# Side-chain swaps in a minibinder against a four helix bundle protein

The starting design is an 85-residue, three-helix minibinder, modelled against a four helix bundle protein from Bacteria candidate phyla.

Starting design: DRPERIFKLYLDELIESGTVNKAKAKLMRRLFRKNTAELKRLAKQIEKILKKDPNSKKSKKKIAELKRKMRESDNKLDRENLAIM

Target: MILSSAMAFRFRQFKVYKDAKLFRKSVHDLLRKFPSSEKYKLTDQIERACNSILLNIAEGCSRRSDMDFARFLETSSGSVNEVVAGFDAALDDGIINEEDFDVIEKKAKNIVNQLGGFARSLRRKPKDNVVSCKL

Predicted complex (target, then binder):
Amino acid sequence: MILSSAMAFRFRQFKVYKDAKLFRKSVHDLLRKFPSSEKYKLTDQIERACNSILLNIAEGCSRRSDMDFARFLETSSGSVNEVVAGFDAALDDGIINEEDFDVIEKKAKNIVNQLGGFARSLRRKPKDNVVSCKL
Amino acid sequence: DRPERIFKLYLDELIESGTVNKAKAKLMRRLFRKNTAELKRLAKQIEKILKKDPNSKKSKKKIAELKRKMRESDNKLDRENLAIM
Repeated sequence: MILSSAMAFRFRQFKVYKDAKLFRKSVHDLLRKFPSSEKYKLTDQIERACNSILLNIAEGCSRRSDMDFARFLETSSGSVNEVVAGFDAALDDGIINEEDFDVIEKKAKNIVNQLGGFARSLRRKPKDNVVSCKL
Repeated sequence: DRPERIFKLYLDELIESGTVNKAKAKLMRRLFRKNTAELKRLAKQIEKILKKDPNSKKSKKKIAELKRKMRESDNKLDRENLAIM
């Protein structure tokens, strides 16, 4: 029981999780350029989406089925898209420049590629794919 | 057992993406198993203390030391994986 709990956080060993943490740091640094006024809620939306990248990887890792894990990785990828869309809006508003956006977009593409590849690996050889065996 | 299987599927993604070759993935998998064994060993020691004398100052200090060693083992695995990549 305690040993099982101690092993629960092995998602920390995934490169995609480590890259998502570094990405979150880069996003946070860039958000410092955003207006601090109450009228600019885009900062909060981007920050929340960015946190969801990490939380979905962690949640998926705890799921019993590989198909569930893959779905959470795909949800995490959707959160990356949401962050990019938020910075698209910031670029349009002149809050950030094209150089800032290009850096964020490059890092986001790397994370999306890793999430997709990992999800595909899980879907290709599911350990608990009872449906494929018994239907 | 599930953490090791999931890590293997993760390594399959790294092979497919070209991040590591099969030899590097095999080494990374071996190092993951070694880390797993160390975490199991340290967790057993914590369970033993919690069963015997959970609330003393000495027990709390020892548990904190064991948890620090678990974190160090994970940090070592991180460094080893980065060096391989």

Binder helix 1 lays Ile6 and Tyr10 against the target's aromatic patch of Phe14, Phe69 and Phe118, with charged side chains on either flank. Helix 2 runs along the target's N-terminal helix from Ile2 to Arg10, and helix 3 reaches target Gln13 and Lys18.

Every structure and effect described here is computed, not measured. Each design makes one or two swaps in the best binder so far, the baseline, and is compared with it.

## 1. Glu13→His

We begin in helix 1, where Glu13 rests on target Gly117 and Phe118. Predicted binding is enhanced by histidine, which joins the baseline. His13 keeps both contacts, adds target Gln114, and hydrogen-bonds to the backbone of Gln114 and Phe118. A ring that can both pack and donate a hydrogen bond probably suits this uncharged spot better than a carboxylate.

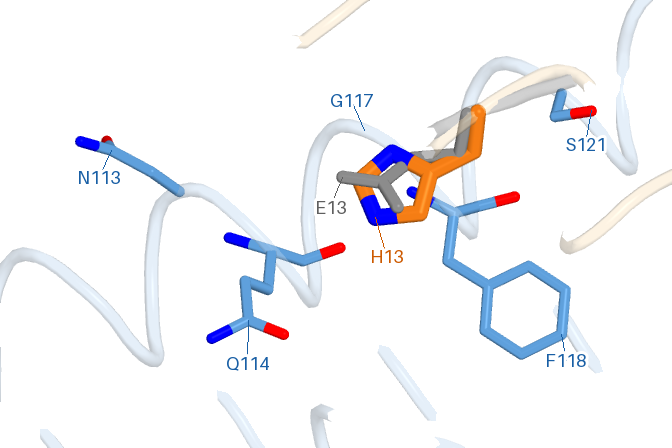
Glu13→His, with the old side chain gray, the new one orange, and target residues including Gln114, Gly117 and Phe118 blue. The close-ups each come from a single predicted structure, whose polar contacts are dashed; the text follows the consensus of the predictions, so the two can differ.

## 2. Arg2→Tyr and Leu39→Ile

Arg2 in helix 1 hydrogen-bonds to the target backbone at Cys61 and Arg63 and leans on Arg64; Leu39 in helix 2 touches target Met7. The pair is expected to weaken binding and is dropped. Of the arginine's contacts, Tyr2 retains only the Arg63 bond, while Ile39 touches target Ala6 and Met7. I suspect the loss of arginine's multiple donors, though neither swap is isolated.

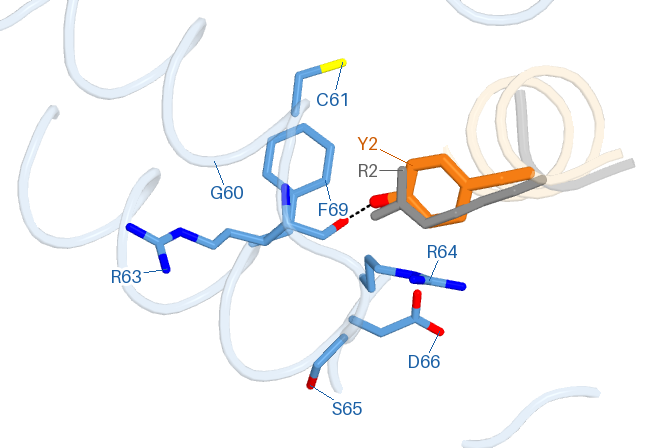
Arg2→Tyr beside target Cys61, Arg63, Arg64 and Asp66.

## 3. Glu16→Asp

Glu16 in helix 1 forms a salt bridge with target Arg124. Aspartate makes for an essentially unchanged binder in the prediction, so the baseline stands. The shorter acid still reaches the arginine.

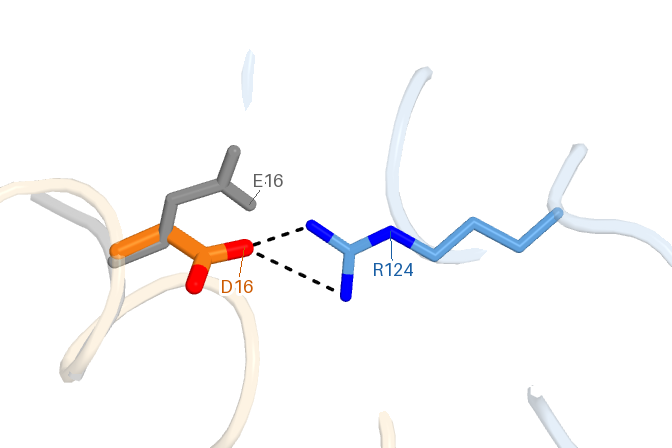
Glu16→Asp beside target Arg124.

## 4. Arg5→His

Arg5, also in helix 1, pairs its charge with target Asp66. Versus the baseline, the histidine variant is predicted to be the stronger binder, and it carries forward. His5 lies against Asp66 and hydrogen-bonds to it. Binder Arg2 also trades its bond to target Cys61 for backbone bonds at Arg64 and Ser65, while binder Tyr10 stops packing against target Lys15. The compact ring may let Arg2 settle more fully onto the target loop.

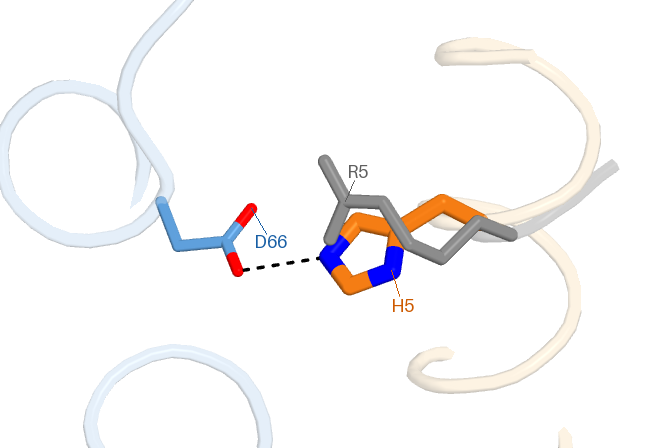
Arg5→His beside target Asp66.

## 5. Leu9→Ile

Leu9 in helix 1 touches target Leu122 and bonds through its backbone to target Ser121. For this binder, isoleucine is computed to be binding-neutral, and leucine stays. Ile9 contacts both residues without the hydrogen bond, so aliphatic packing may be enough here.

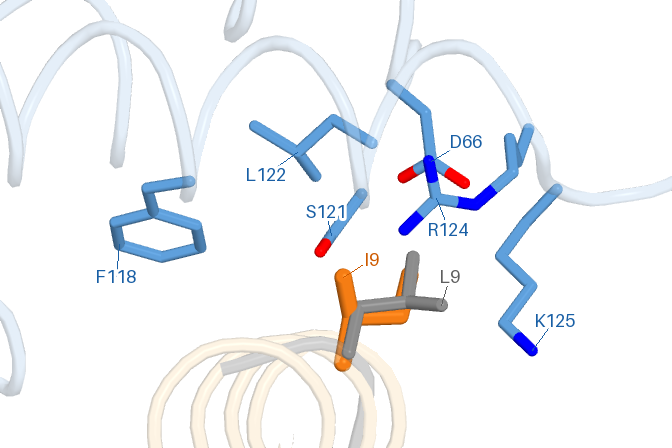
Leu9→Ile near target Phe118, Ser121 and Leu122.

## 6. Tyr10→Lys and Phe32→Lys

Here two rings are replaced. Tyr10 sits on target Phe14 and Phe118 and bonds to the backbone of Lys15; Phe32 in helix 2 lies against target Arg10. Predicted binding is greatly diminished, and both swaps are discarded. The variant cannot be placed reliably, so its contacts are unknown. Burying a charge in the aromatic patch is a plausible cause, although losing Phe32 may contribute.

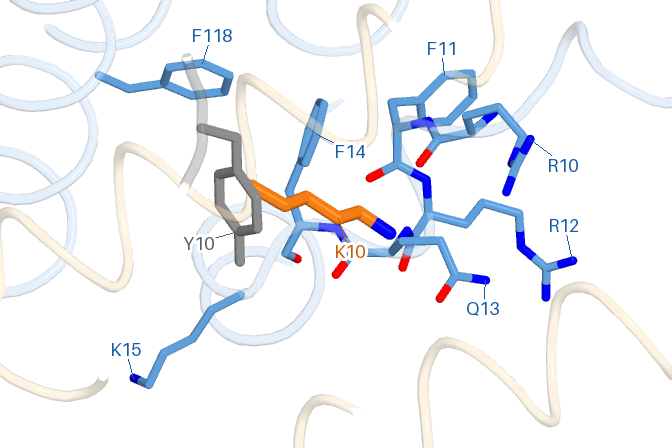
Tyr10→Lys, laid onto the baseline's pose, near target Phe14, Lys15 and Phe118.

## 7. Phe7→Trp and Asp78→Ser

Phe7 in helix 1 has no lasting contact with the target, and Asp78 in helix 3 forms a salt bridge with target Lys18. Together the swaps are expected to improve binding, and both enter the baseline. Trp7 reaches target Gln13 and Phe14, Ser78 hydrogen-bonds to Lys18, and the backbone of binder Asp74 gains a bond to Gln13. The larger ring probably fills unused space, but the credit belongs to the pair.

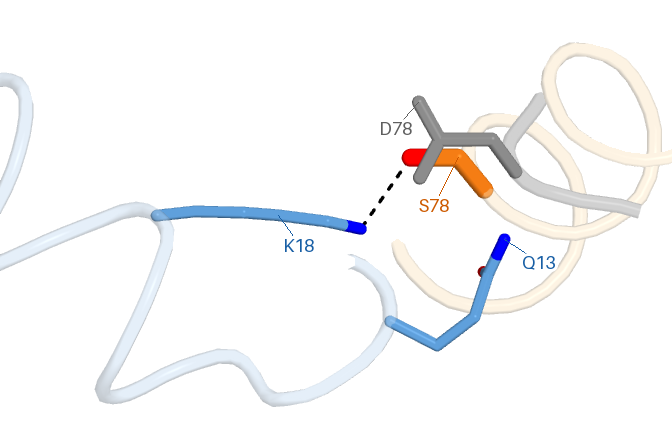
Asp78→Ser beside target Gln13 and Lys18.

## 8. Glu16→Gln

This swap removes the charge with which Glu16 meets target Arg124. It makes for a binder of much the same modelled strength and is not kept. Gln16 finds no steady partner, which suggests that the salt bridge contributes little.

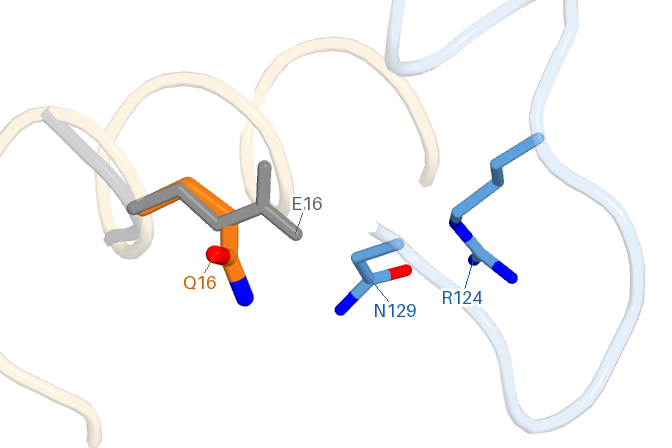
Glu16→Gln near target Arg124 and Asn129.

## 9. Trp7→Tyr and Met85→Asp

Trp7 covers target Gln13 and Phe14, while Met85, at the binder's tail, rests on target Lys15. This variant is predicted to be a far weaker binder than the baseline and is set aside. Both new side chains only graze those partners, and binder Asp74 loses its backbone bond to Gln13. The smaller, more polar replacements probably give up useful packing, in shares I cannot separate.

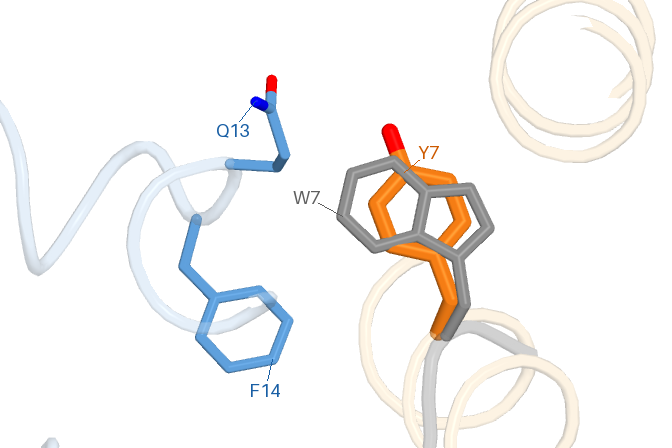
Trp7→Tyr beside target Gln13 and Phe14.

## 10. Asp74→Glu

Asp74 in helix 3 bonds through its backbone to target Gln13. Lengthening it is binding-neutral in the model, so aspartate remains. Glu74 keeps that bond and adds a salt bridge to target Arg12, whose benefit may be offset by the cost of shedding water.

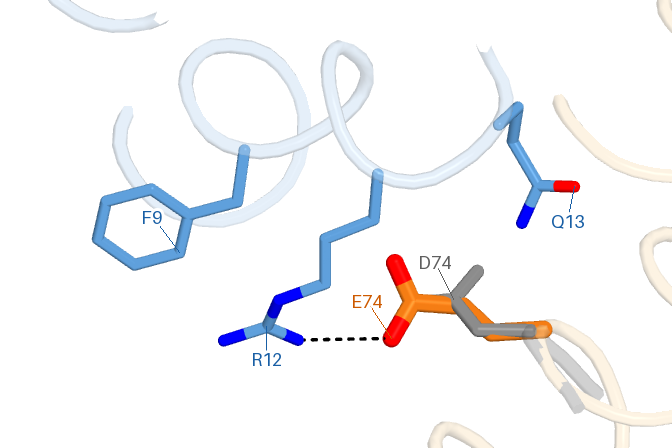
Asp74→Glu near target Phe9, Arg12 and Gln13.

## 11. Glu16→Asp

Here the shorter acid is examined on the current baseline, where Glu16 still pairs with target Arg124. Predicted binding is again unaffected, and glutamate stays. Asp16 preserves the salt bridge, as before.

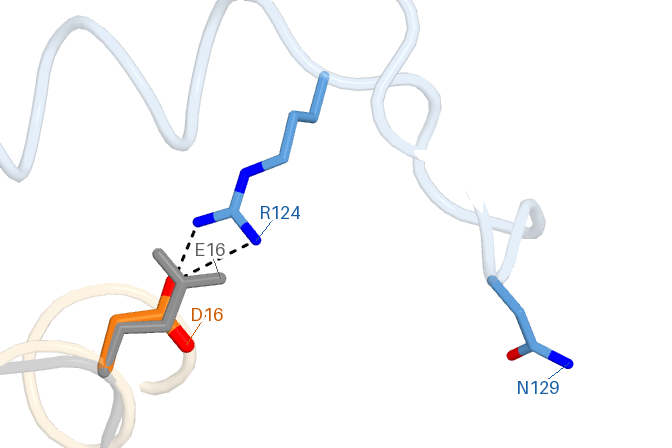
Glu16→Asp near target Arg124 and Asn129.

## 12. Ile6→Gln and Ser78→Glu

Ile6 nestles against target Phe14 and Phe69, and Ser78 hydrogen-bonds to target Lys18. These swaps are expected to weaken binding, and neither is kept. Gln6 holds Phe69 and bonds to the backbone of target Cys61, but leaves Phe14. Glu78 touches Lys18 without forming a salt bridge. Lost hydrophobic packing, the lost serine bond or both seem to outweigh binder Tyr10's added contacts with target Lys15 and Val16.

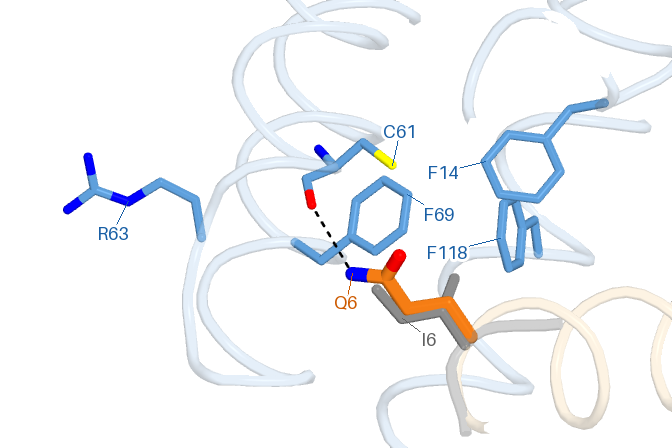
Ile6→Gln among target Phe14, Cys61, Phe69 and Phe118.

## 13. Arg2→Asn and Lys40→Ile

Arg2 now bonds to the target backbone from Arg63 to Ser65 and pairs with Asp66; Lys40 in helix 2 lies on target Leu3. The swaps make for a worse predicted binder, so the baseline holds. Ile40 still touches Leu3, but Asn2 has no stable contact. Asparagine is uncharged and probably too short to engage the loop, making it the likelier cause.

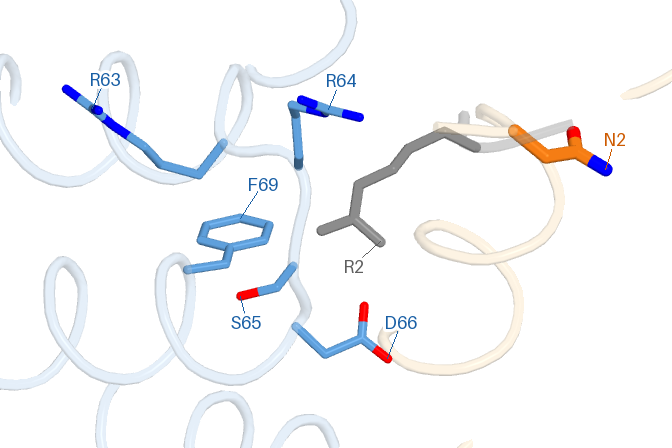
Arg2→Asn near target Arg63, Arg64, Ser65 and Asp66.

## 14. Thr36→Ile

Thr36 in helix 2 sits against target Met7. The isoleucine variant is computed to bind about as well as the baseline and is not adopted. Ile36 meets the same methionine, apparently gaining little from being more hydrophobic. Elsewhere, binder Asp74 picks up a salt bridge to target Arg10, and binder Arg2 loses its packing against target Ser65.

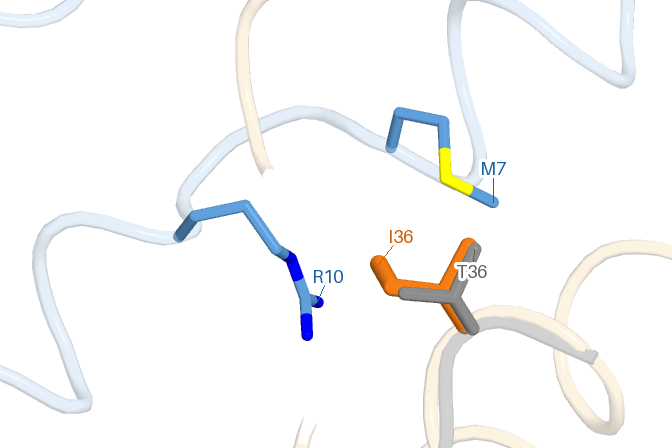
Thr36→Ile beside target Met7 and Arg10.

## 15. Arg29→Leu and Leu82→Asp

Neither Arg29 in helix 2 nor Leu82 in helix 3 touches the target consistently. Swapping both helps predicted binding and gives a new baseline. Leu29 meets the target's terminal Leu135, and Asp82 forms a salt bridge with target Lys18. Binder Asp12, Asp74 and Ser78 also gain polar contacts with target Ser132, Arg10 and Lys18, respectively. Each new side chain complements its partner's chemistry, so either or both could be responsible.

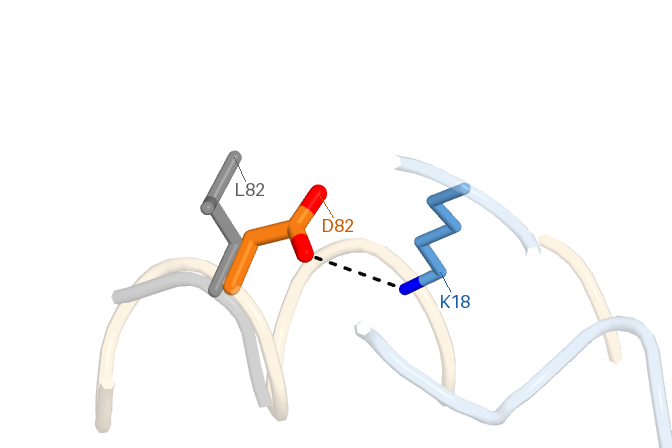
Leu82→Asp beside target Lys18.

## 16. Asp12→Ser

Next is Asp12 in helix 1, which touches target Val131 and hydrogen-bonds to Ser132. Modelled binding is essentially unaffected by serine, and aspartate stays. Ser12 keeps Val131 and bonds to target Asn129 instead, plausibly an even trade.

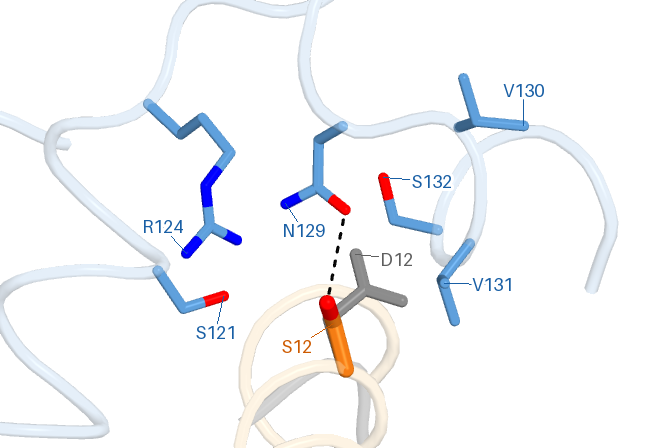
Asp12→Ser near target Asn129, Val131 and Ser132.

## 17. Pro3→Asp and Asp12→Glu

Pro3, early in helix 1, touches target Met7, while Asp12 engages target Val131 and Ser132. The pair is expected to leave binding about as is, and the baseline is retained. Asp3 lies against target Arg10 and Glu12 against target Lys134. Binder Thr36 gains a bond to Arg10 as binder Asp74 loses its salt bridge there. The contacts seem to reshuffle without net benefit.

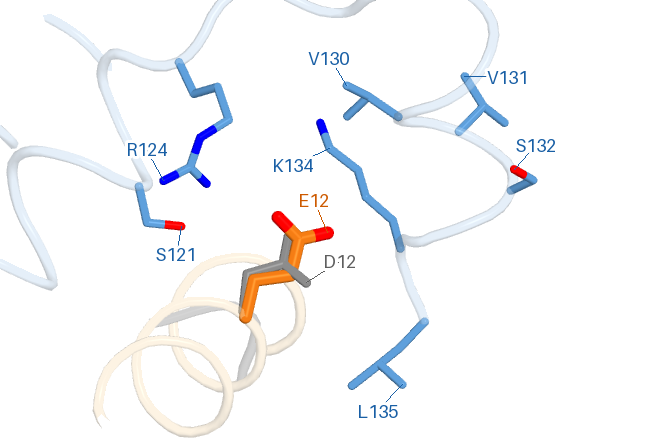
Asp12→Glu near target Val131, Ser132 and Lys134.

## 18. Asp74→Leu and Leu77→Arg

In helix 3, Asp74 pairs with target Arg10, and both it and Leu77 contact target Gln13. The swaps make for a worse binder in the model and are dropped. Both new residues still meet Gln13, but Arg10 loses the salt bridge and its bond to binder Asn35, and binder Asp12 loses its bond to the target's Ser132 backbone. Removing an acid and adding a base near a positive target surface is plausibly unfavorable.

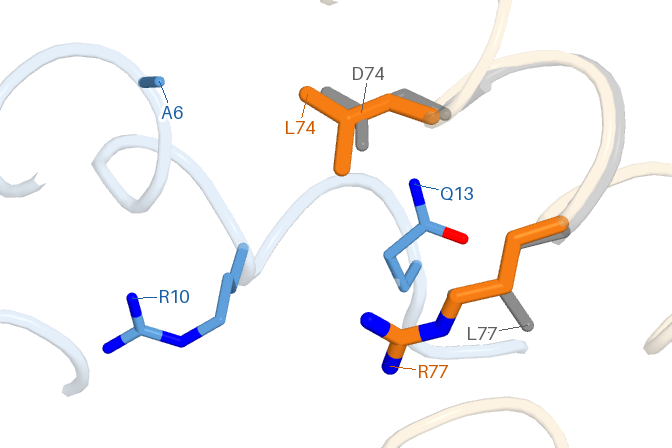
Asp74→Leu and Leu77→Arg near target Ala6, Arg10 and Gln13.

## 19. Lys40→Val

Lys40 rests on target Leu3. Valine is predicted to be binding-neutral, so lysine stays. Val40 keeps the contact, suggesting that a hydrocarbon surface suffices and pointing further toward Asn2 as the trouble in design 13. Binder Pro3 loses target Met7 and binder Asp74 loses target Arg10 at no evident cost, so that salt bridge alone probably does not explain design 18.

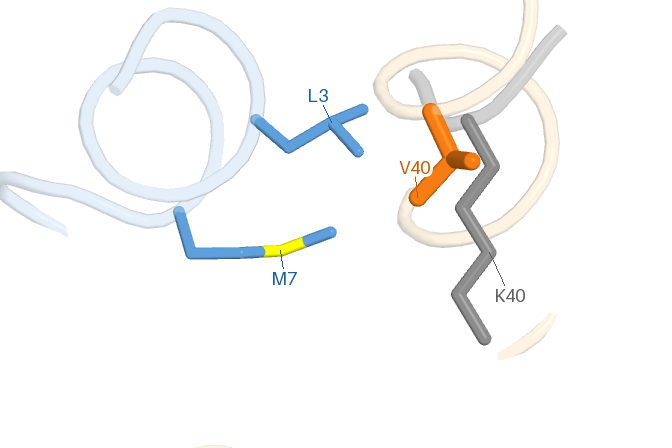
Lys40→Val beside target Leu3 and Met7.

## The resulting binder

The overall best is design 15, predicted to bind far better than the start. It carries Arg5→His, Phe7→Trp, Glu13→His, Arg29→Leu, Asp78→Ser and Leu82→Asp.

Its sequence: DRPEHIWKLYLDHLIESGTVNKAKAKLMLRLFRKNTAELKRLAKQIEKILKKDPNSKKSKKKIAELKRKMRESDNKLSRENDAIM

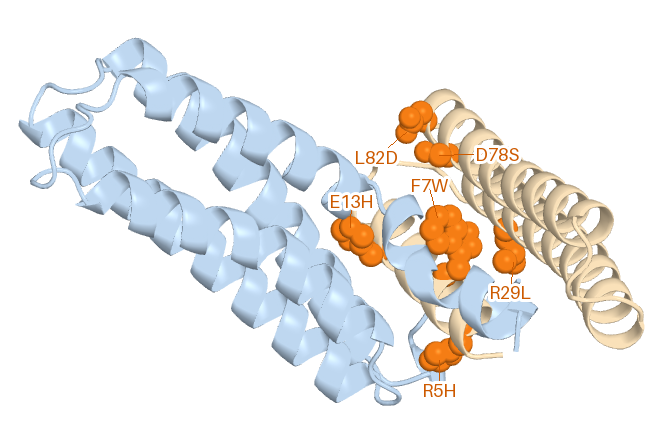
The whole final complex, with the target pale blue, the binder pale orange, and side chains that differ from the start as orange spheres.

## What this target wants

The predictions favor a helix 1 that covers the target's aromatic patch with large, mostly nonpolar side chains: Ile6, Trp7 and Tyr10. Around these they favor hydrogen bonding, with a long arginine at position 2 for the target's Arg63 to Ser65 loop, His5 against target Asp66, and His13 against target Phe118. Only the two histidines are shown to help individually; the other preferences are inferred from paired swaps.

Farther out, the favored design offers Leu29 to target Leu135, Ser78 and Asp82 to target Lys18, and Asp74 and Leu77 to the surface around target Arg10 and Gln13. Binder positions 9, 12, 16, 36 and 40 tolerate the single swaps tried, and an extra salt bridge does not guarantee a gain.

The predictions disfavor replacing Arg2, putting a polar residue at position 6, and making helix 3 more positive. Above all, they argue against trading bulky packing residues for charged or smaller polar ones, as at binder positions 10 and 32 together, or 7 and 85.